# Supplementary Note: Side-Chain Changes Across a Nanobody Interface with RecR

## The starting design and how it sits

The target is the recombination protein RecR from Pseudomonadota, which works in recombinational DNA repair; the sequence shown may be one domain of it. The binder is a nanobody of 120 residues. All structures here are computed models, and every verdict on binding is likewise computed from the predicted interface, with nothing measured. Residues are numbered sequentially along each chain shown, not by an antibody scheme.

Target sequence: MKNNIPAELTKSINALAKLPGVGRVSAKRAVLHMLQDKSLIANLVENLTALEQNITTCQVCGNIATSEICDICQDEQRDSKLLCVVEGVSQLWAMESAESFGGKYFVLNGLLNALEGKGPDEIGITKLINLVQQNKVEEVILAISASVDGQTTTHVIAESLQTCDNVQVTSLAKGIPVGAGLDYMDSGTLFLALKNRNSL

Starting binder sequence: QVQLQESGGGLVQPGGSLRLSCAASGSTFSRFHFGWYRQDPGKGRELVALILSNGSTEYAGSVKGRFTISRDNAKNTVYLEMSSLKPEDTAVYYCNAEDGYRLRPEGEFWGQGTQVTVSS

Modelled complex:
């Protein structure tokens, strides 16, 4: 084949290949498959457009929302004094699917990482501290991975919360997989990890 | 507030079966998590079985395959079906309820306990 691959193909392949877990070979397969059934393209474009236009981030906690404030933050039956900090929305969804936690959440924008330019403000620690003070939160539960970045993030959050009066900081029981591992934990194990959480 | 009343304890021979019941009073039964705990004299309470509001269950390793926890939301009752009983299962069994919306001490309730004795 002479080097005349249409630019539309190359741009689409390159765009898909930027996604986590999608290599250039897989992206090429996907694009070529869609050309065999263009209704897949039309449907995908429509759904991705709706996603971009209608999904937002909760101004209070950083959860995915369809309005300025998510359904969890608006739920008056939940314990507003108990705040669980998670590293991403996937972990929030895992906790909610287990139906074992009745407090509220704060969603970090990932973990501290100097190489990626993710400092305290970028991942939302300042906003977390303000939320704890404003809502007079009595306990912050850290559900953050035990990786190097996760331990660093946990330490910085715990240190920053020392400026807040009457706030207990806890973490899930040791040996519990957090971060991506929460997605695979059954409801009973998650409930017991919350119940048996450790003071920091 | 929730009040819990256990029943169904008693004396049984090794290998025998018992069914414990825990009747709960309260209009919010369906959102509560329930558990059976047991306690030997001088020791803390040990989790035996757990059933969440969504029906998910968890068991202590020592009772897996022999005990079954269940809940009947229409009757506001939690059950522990105990089979293949061993002398080691002798204890006071307590029903526990925890409000799924209040994972704190004031949202936790205990029954008075029922004695299970496994002896020849």
């Amino acid at each position: 084949m002479k080097n005349n691959i249409p630019a539309e193909l190359t741009k689409s392949i390159n765009a898909l290949a930027k996604l986590p877990g999608v290599g250039r070979v897989s992206a090429k397969r996907a694009v070529l498959h869609m050309l065999q059934d263009k209704s897949l393209i039309a449907n995908l474009v429509e759904n991705l457009t709706a996603l971009e236009q209608n999904i937002t981030t909760c101004q209070v906690c950083g959860n995915i929302a369809t309005s300025e404030i998510c359904d969890i933050c608006q739920d008056e039956q939940r314990d507003s004094k108990l705040l669980c900090v998670v590293e991403g929305v996937s972990q929030l969804w895992a906790m909610e699917s287990a139906e074992s936690f009745g407090g509220k959440y704060f969603v970090l924008n990932g973990l501290l990482n100097a190489l990626e330019g993710k400092g305290p403000d970028e991942i939302g620690i300042t906003k977390l501290i303000n939320l704890v003070q404003q809502n007079k939160v009595e306990e912050v539960i850290l559900a953050i991975s035990a990786s190097v970045d996760g331990q660093t993030t946990t330490h910085v959050i715990a240190e920053s919360l020392q400026t807040c009066d009457n706030v207990q900081v806890t973490s899930l029981a040791k040996g519990i997989p957090v971060g991506a591992g929460l997605d695979y934990m059954d409801s009973g194990t998650l409930f017991l990890a919350l119940k048996n959480r450790n003071s920091l | 507030q929730v009040q819990l009343q256990e029943s169904g304890g008693g004396l049984v021979q090794p290998g025998g079966s018992l069914r414990l019941s825990c009747a709960a009073s309260g209009s919010t039964f369906s959102r509560f998590h329930f558990g059976w705990y047991r306690q030997d004299p001088g020791k803390g309470r040990e989790l035996v079985a757990l059933i969440l509001s969504n029906g998910s269950t968890e068991y202590a390793g020592s009772v897996k395959g022999r005990f079954t926890i269940s809940r009947d939301n229409a009757k506001n009752t939690v059950y522990l079906e105990m089979s293949s009983l061993k002398p080691e299962d002798t204890a006071v069994y307590y029903c526990n309820a925890e409000d799924g919306y209040r994972l704190r001490p004031e949202g936790e309730f205990w029954g008075q306990g029922t004695q299970v004795t496994v002896s020849s």

The modelled binder sits over a target helix that includes Ser187, Gly188, Phe191, Leu192, Leu194 and Lys195, and reaches across to loops around Asp79 and Gly102. From the binder, His33 in CDR1, Leu50 and Leu52 in CDR2, and Glu98 and Leu103 in CDR3 all pack against target Phe191. Framework residue Leu47 covers target Leu192. Around this greasy centre lie polar contacts: binder Glu98 and Glu108 form salt bridges with target Lys195, framework Tyr37 hydrogen-bonds to the same lysine, and binder Arg104 pairs with target Asp79 and Glu138. Binder Glu58 lies close to target Asp186, which carries the same negative charge.

This design is the first parent. Each variant is compared with the parent of the moment, and replaces it only if predicted to bind better.

## The CDR3 tip beside Gln77

The first change is Y101Q. In the parent, binder Tyr101 lies in CDR3 and packs against target Gln77. Following Y101Q, this binder is predicted to bind the target about as strongly as before, and the parent stays. Gln101 makes only slight contact with target Asp79 and Gly102. The aromatic ring's packing probably contributes little here.

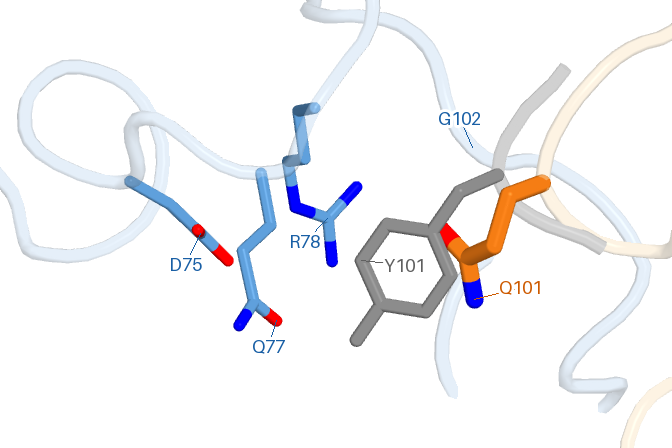
Close-up of Y101Q, with the old side chain in gray, the new one in orange and the target's Asp75, Gln77, Arg78 and Gly102 in blue. Here and below, any dashes link polar atoms that lie close in one sampled model; a bond that most other predictions lack is treated as absent in the text.

Y101I places a branched aliphatic side chain at the same position, again replacing the tyrosine that packs on target Gln77. The Y101I variant's engagement with the target likely remains steady, so the parent is kept. Ile101 only grazes target Gln77, Asp79, Gly102 and Gly103. With a polar and a greasy replacement both tolerated, the side chain's character seems to matter little at this spot.

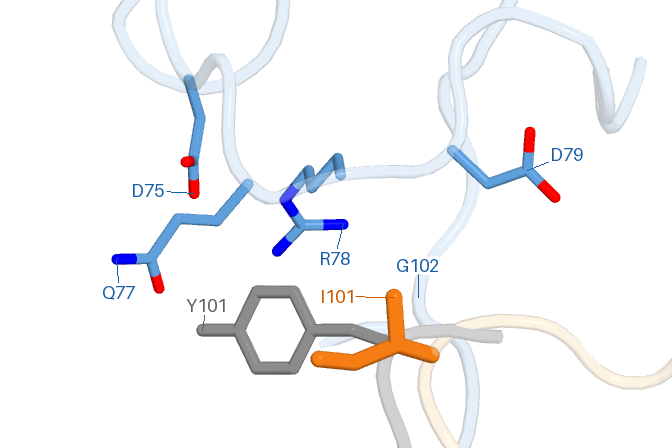
Close-up of Y101I with target residues Asp75, Gln77, Arg78, Asp79 and Gly102.

## The hydrophobic centre around Phe191

L50Y changes a CDR2 leucine that packs against target Gly188, Phe191 and Leu192. For L50Y, predicted binding deteriorates versus the running best, and the parent stands. The model gives no dependable placement for the variant, so its new contacts cannot be read. A plausible reason is size: tyrosine is much bulkier than the leucine it replaces.

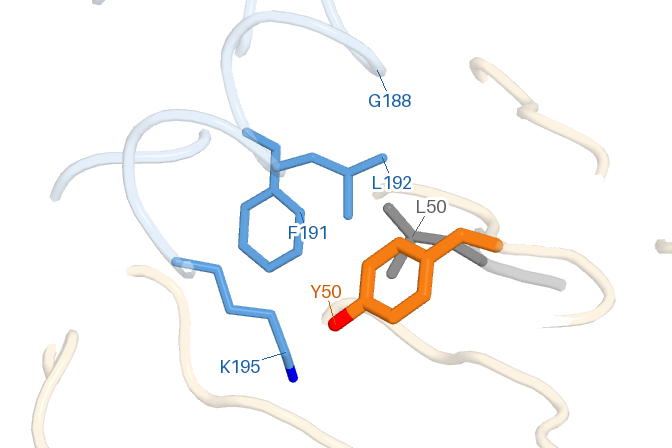
Close-up of L50Y with target residues Gly188, Phe191, Leu192 and Lys195.

L103Y acts in CDR3, where binder Leu103 packs on target Phe191 and Leu194 while its backbone hydrogen-bonds to target Arg197. Checked in silico, L103Y looks like a binder downgrade, and the parent is unchanged. The variant's position on the target is left uncertain, which hides the contacts. Tyrosine's rigid ring and polar hydroxyl may suit this nonpolar contact poorly.

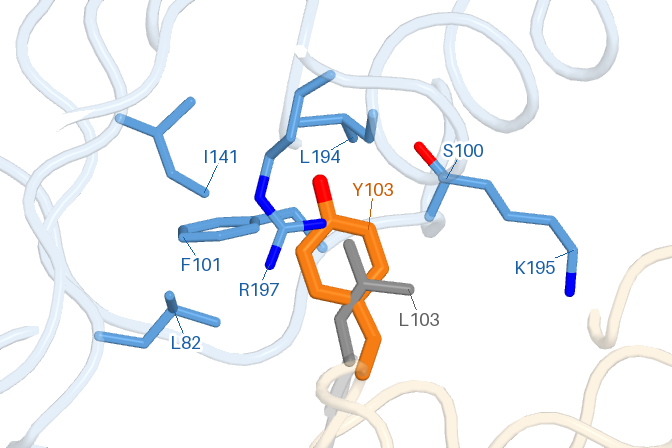
Close-up of L103Y with target residues Leu82, Ser100, Phe101, Ile141, Leu194, Lys195 and Arg197.

L50A returns to the CDR2 leucine over target Gly188, Phe191 and Leu192, this time shortening it. Following L50A, predicted binding to the target is reduced, and the parent remains. Here too the modelled pose is unreliable. Alanine is nonpolar but small, so the likely loss is of packing surface.

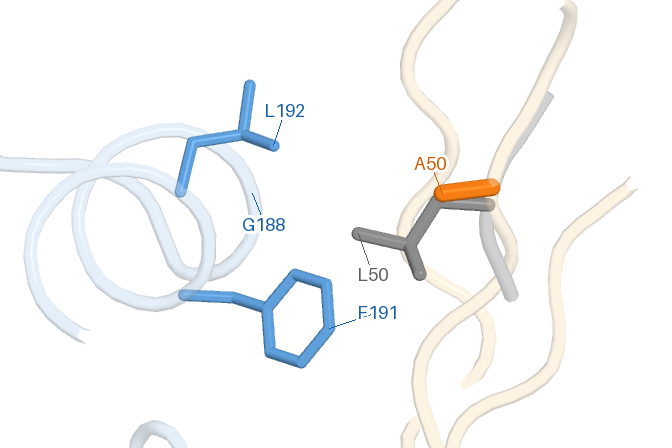
Close-up of L50A with target residues Gly188, Phe191 and Leu192.

L52G removes the side chain of another CDR2 leucine, one that packs on target Ser187 and Phe191. Following L52G, this binder is predicted to bind the target more weakly, and the parent is retained. The model cannot place the variant with confidence. Glycine has no side chain to offer Phe191, and it also loosens the backbone; either could contribute.

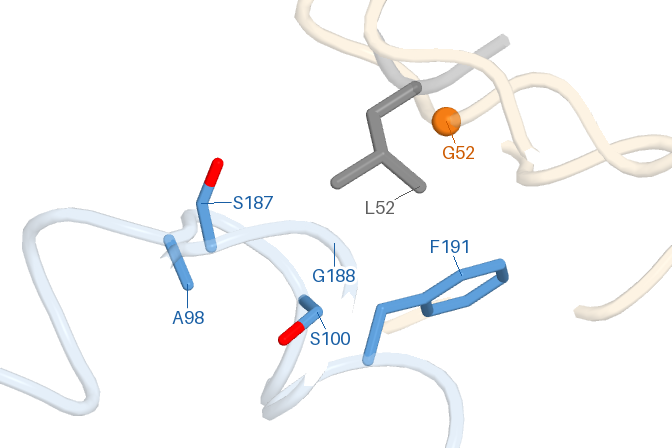
Close-up of L52G with target residues Ala98, Ser100, Ser187, Gly188 and Phe191.

## The two ends of the helix

E58K reverses a charge in CDR2. Binder Glu58 sits near target Asp186, acid facing acid. The E58K variant's engagement with the target likely intensifies, and it becomes the new parent. Lys58 packs on target Gly188 and Leu192 and hydrogen-bonds to target Thr189. The change also removes a like-charge clash with Asp186, which probably helps.

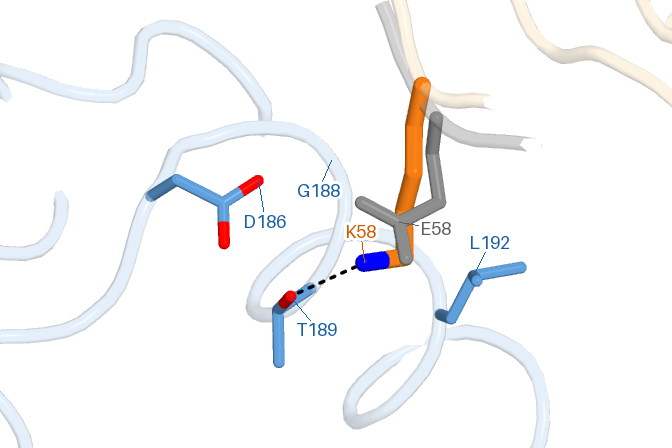
Close-up of E58K with target residues Asp186, Gly188, Thr189 and Leu192.

L103M revisits the CDR3 leucine that packs on target Phe191 and Leu194 and hydrogen-bonds through its backbone to target Arg197. For L103M, predicted binding improves over the running best, so the parent now carries E58K/L103M. Met103 keeps all those contacts and adds packing on target Phe101, while binder Tyr37 loses its hydrogen bond to target Lys195. Methionine's long, flexible, nonpolar side chain probably explains the wider reach.

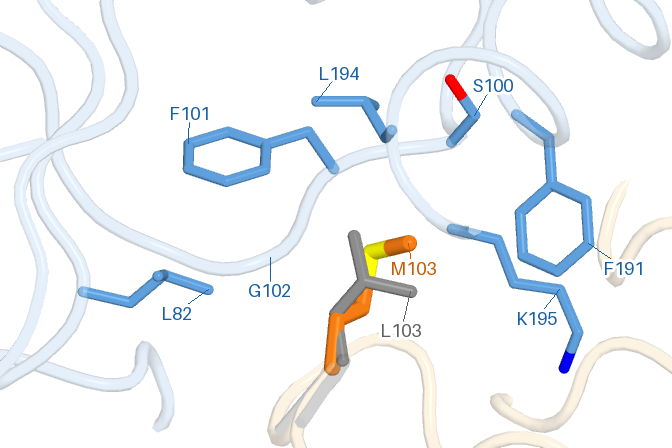
Close-up of L103M with target residues Leu82, Ser100, Phe101, Gly102, Phe191, Leu194 and Lys195.

## Lys195, Leu192 and the acidic pair

E98G strips the side chain from a CDR3 glutamate that packs on target Phe191 and forms a salt bridge with target Lys195. Checked in silico, E98G looks like a severe binder downgrade, and the parent stays. Gly98 has no lasting contact with the target. Binder Tyr37 regains its bond to Lys195 and binder Arg102 pairs with target Asp79, but binder Asn54 no longer packs on target Glu99. Packing and charge vanish together, so this variant cannot say which matters more.

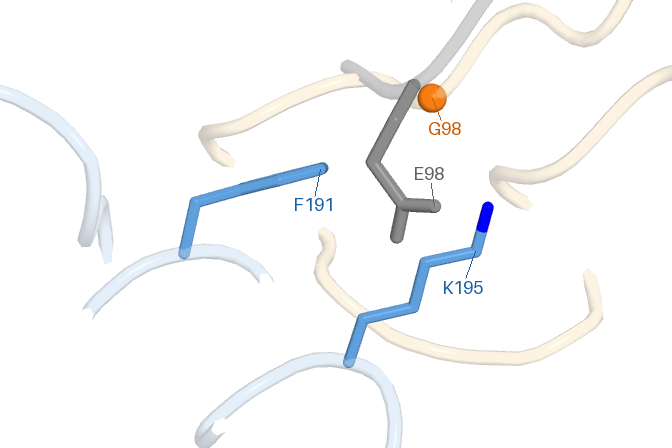
Close-up of E98G with target residues Phe191 and Lys195.

L50I swaps the CDR2 leucine on target Gly188, Phe191 and Leu192 for its isomer. Following L50I, predicted binding to the target is essentially unaltered, and the parent is kept. Ile50 packs on the same three residues, and binder Arg104 additionally packs on target Leu82. An aliphatic side chain of equal size appears to do the same job.

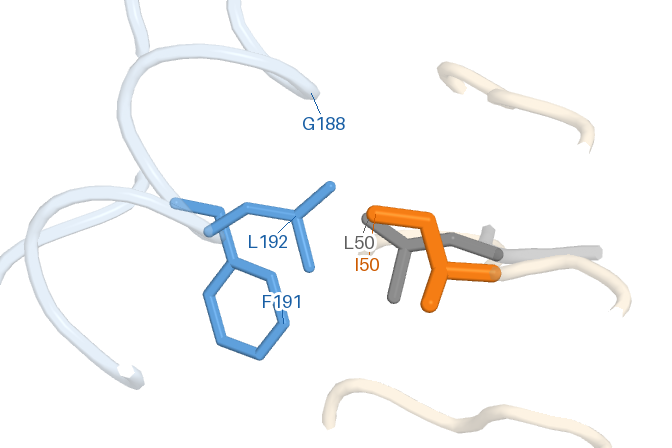
Close-up of L50I with target residues Gly188, Phe191 and Leu192.

L50E puts a negative charge in that same place, against target Gly188, Phe191 and Leu192. Following L50E, this binder is predicted to bind the target much more weakly, and the parent is unchanged. No trustworthy arrangement emerges from the model. Burying a charged group against nonpolar Phe191 and Leu192 is likely costly.

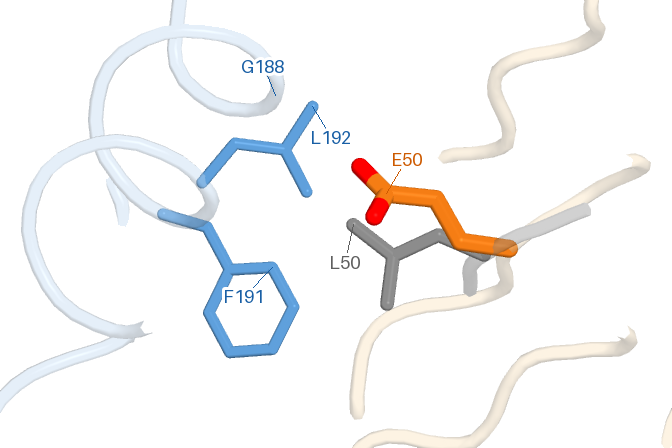
Close-up of L50E with target residues Gly188, Phe191 and Leu192.

R104K keeps the positive charge of a CDR3 arginine that forms salt bridges with target Asp79 and Glu138. The R104K variant's engagement with the target likely fades sharply, and the parent remains. Lys104 holds the salt bridge with Glu138 but loses the one with Asp79, even as binder Tyr37 gains a bond to Lys195. Arginine's broader charged group is probably better able to serve two acids at once.

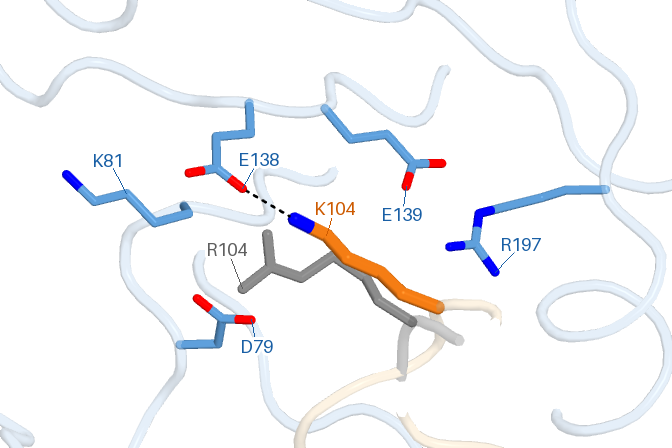
Close-up of R104K with target residues Asp79, Lys81, Glu138, Glu139 and Arg197.

## The 99–102 loop and its surroundings

G100K adds a long, charged side chain to CDR3, where binder Gly100 shares a backbone-to-backbone hydrogen bond with target Gly102. For G100K, predicted binding improves over the running best, and the parent becomes E58K/L103M/G100K. That backbone bond persists. Nearby, binder His33 now packs on target Ser100 and hydrogen-bonds to its backbone, and binder Tyr101 gains a backbone-to-backbone bond with target Asp79, while Leu50 gives up its packing on Gly188. No new contact by the lysine side chain is seen, so the gain may come from these neighbours.

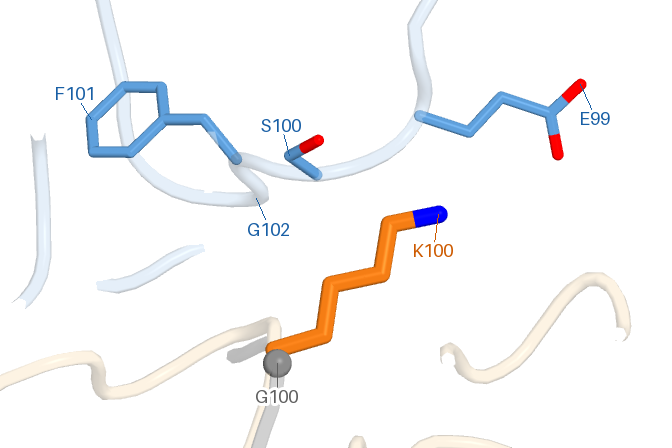
Close-up of G100K with target residues Glu99, Ser100, Phe101 and Gly102.

H33N changes the CDR1 histidine, which packs on target Ser100 and Phe191 and hydrogen-bonds to the backbone of Ser100. Checked in silico, H33N looks like a binder downgrade, and the parent stands. Asn33 still packs on Phe191 but loses both contacts with Ser100. Binder Lys100 gains a bond to the backbone of target Glu99, while contacts from binder Tyr101 and Arg102 to Asp79, and from Arg104 to Leu82, disappear. Asparagine's smaller, non-aromatic side chain probably fills this site less well.

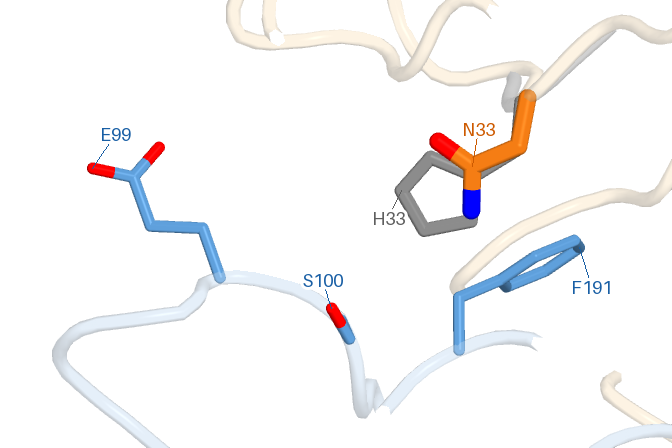
Close-up of H33N with target residues Glu99, Ser100 and Phe191.

N96G removes a CDR3 asparagine side chain that hydrogen-bonds to target Lys195. Following N96G, predicted binding to the target is nearly unaltered, and the parent is retained. Gly96 has no stable contact of its own; binder Leu50 packs on Gly188 again, while Arg102 loses its packing on Asp79. The hydrogen bond to Lys195 seems dispensable in this setting.

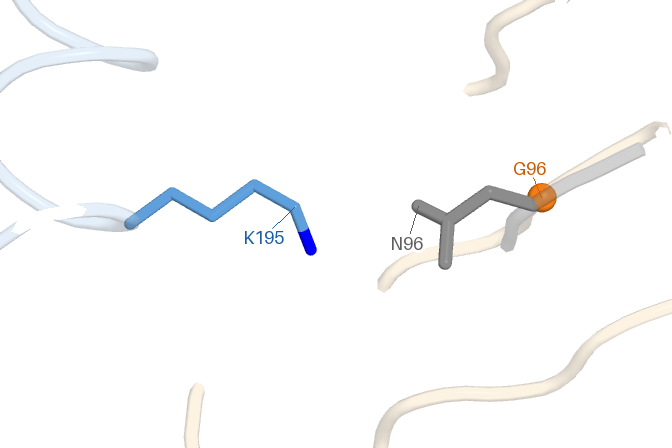
Close-up of N96G with target residue Lys195.

E98V returns to the glutamate that packs on target Phe191 and pairs with target Lys195. Following E98V, this binder is predicted to bind the target more strongly, and the parent becomes E58K/L103M/G100K/E98V. Val98 packs on both Phe191 and Lys195 without the salt bridge. Binder Tyr37 hydrogen-bonds to Lys195, and binder Lys100 packs on Ser100 and bonds to the backbone of Glu99; binder Tyr101 and Arg102 lose contacts with Asp79. A nonpolar side chain probably suits Phe191 better than a charged one.

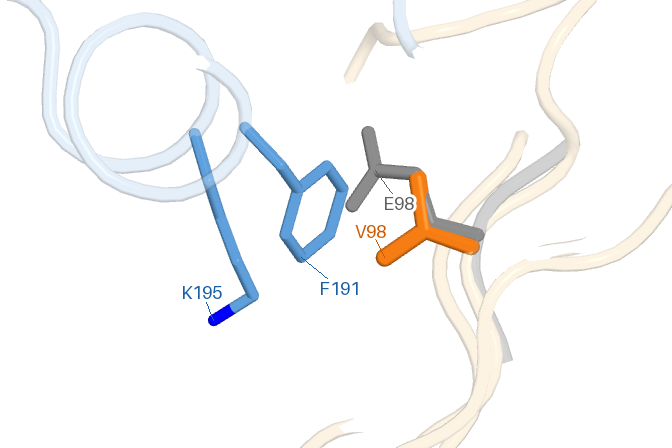
Close-up of E98V with target residues Phe191 and Lys195.

## The outer edges of the interface

Y101P goes back to the CDR3 tip, where binder Tyr101 now packs on target Gln77, Arg78 and Gly102. The Y101P variant's engagement with the target likely fades severely, and the parent stays. Pro101 touches target Gln77, Asp79 and Gly102 only lightly. Since glutamine and isoleucine also made slight contacts yet held steady in the earlier parent, proline's constraint on the backbone is the likelier problem.

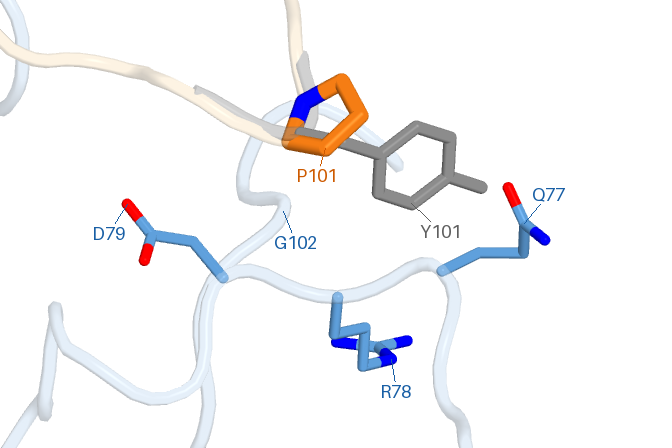
Close-up of Y101P with target residues Gln77, Arg78, Asp79 and Gly102.

S56R lengthens a CDR2 serine that makes only marginal contact with target Ser187. For S56R, predicted binding holds steady versus the running best, and the parent is unchanged. Arg56 hydrogen-bonds to Ser187 and to the backbone of target Ser97 and Ala98, and forms a salt bridge with target Glu99, while binder Asn54 loses its packing on Glu99. The contacts alone do not explain why so many additions bring no predicted gain.

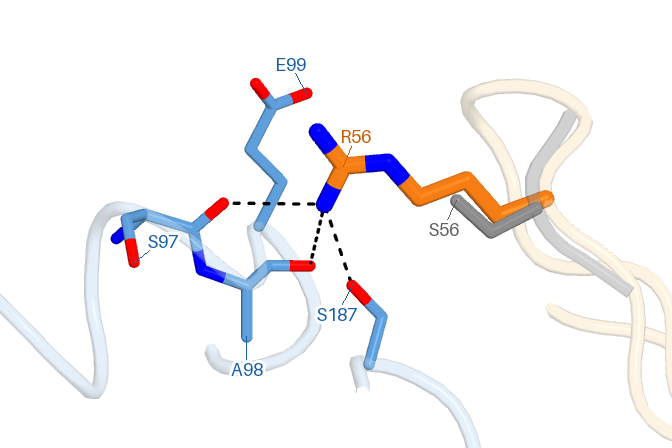
Close-up of S56R with target residues Ser97, Ala98, Glu99 and Ser187.

The overall best is therefore the parent carrying E58K/L103M/G100K/E98V, predicted to bind far better than the starting design.

Final binder sequence: QVQLQESGGGLVQPGGSLRLSCAASGSTFSRFHFGWYRQDPGKGRELVALILSNGSTKYAGSVKGRFTISRDNAKNTVYLEMSSLKPEDTAVYYCNAVDKYRMRPEGEFWGQGTQVTVSS

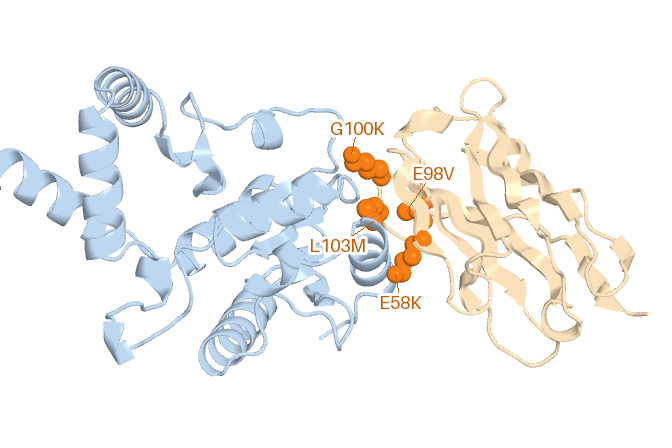
The whole final complex, with the target in pale blue, the binder in pale orange and the side chains that differ from the start as orange spheres.

## What this target wants from a binder

The predictions favor a nonpolar core over target Phe191, Leu192 and Leu194. Position 50 wants a mid-sized aliphatic side chain: leucine and isoleucine serve equally, while alanine, tyrosine and glutamate all lose. Position 52 should keep its leucine rather than go to glycine. Position 103 favors flexible methionine over leucine, and disfavors tyrosine. Position 98 needs a side chain, and valine is preferred to glutamate even at the cost of a salt bridge with Lys195.

Around that core, charge should match the target. Lysine at position 58 suits the neighbourhood of Asp186 and Thr189, where glutamate does not. Arginine at position 104 should stay, because lysine does not hold both Asp79 and Glu138. Histidine at position 33 is favored over asparagine beside Ser100 and Phe191. Lysine at position 100 helps, though the reason is less clear.

Other positions offer freedom. Position 101 accepts tyrosine, glutamine or isoleucine but not proline, and changes at 96 and 56 make little difference. The things to avoid are a buried charge at position 50, lost side chains at 52 and 98, and proline at the CDR3 tip. Extra polar contacts at the rim do not guarantee a stronger predicted interface.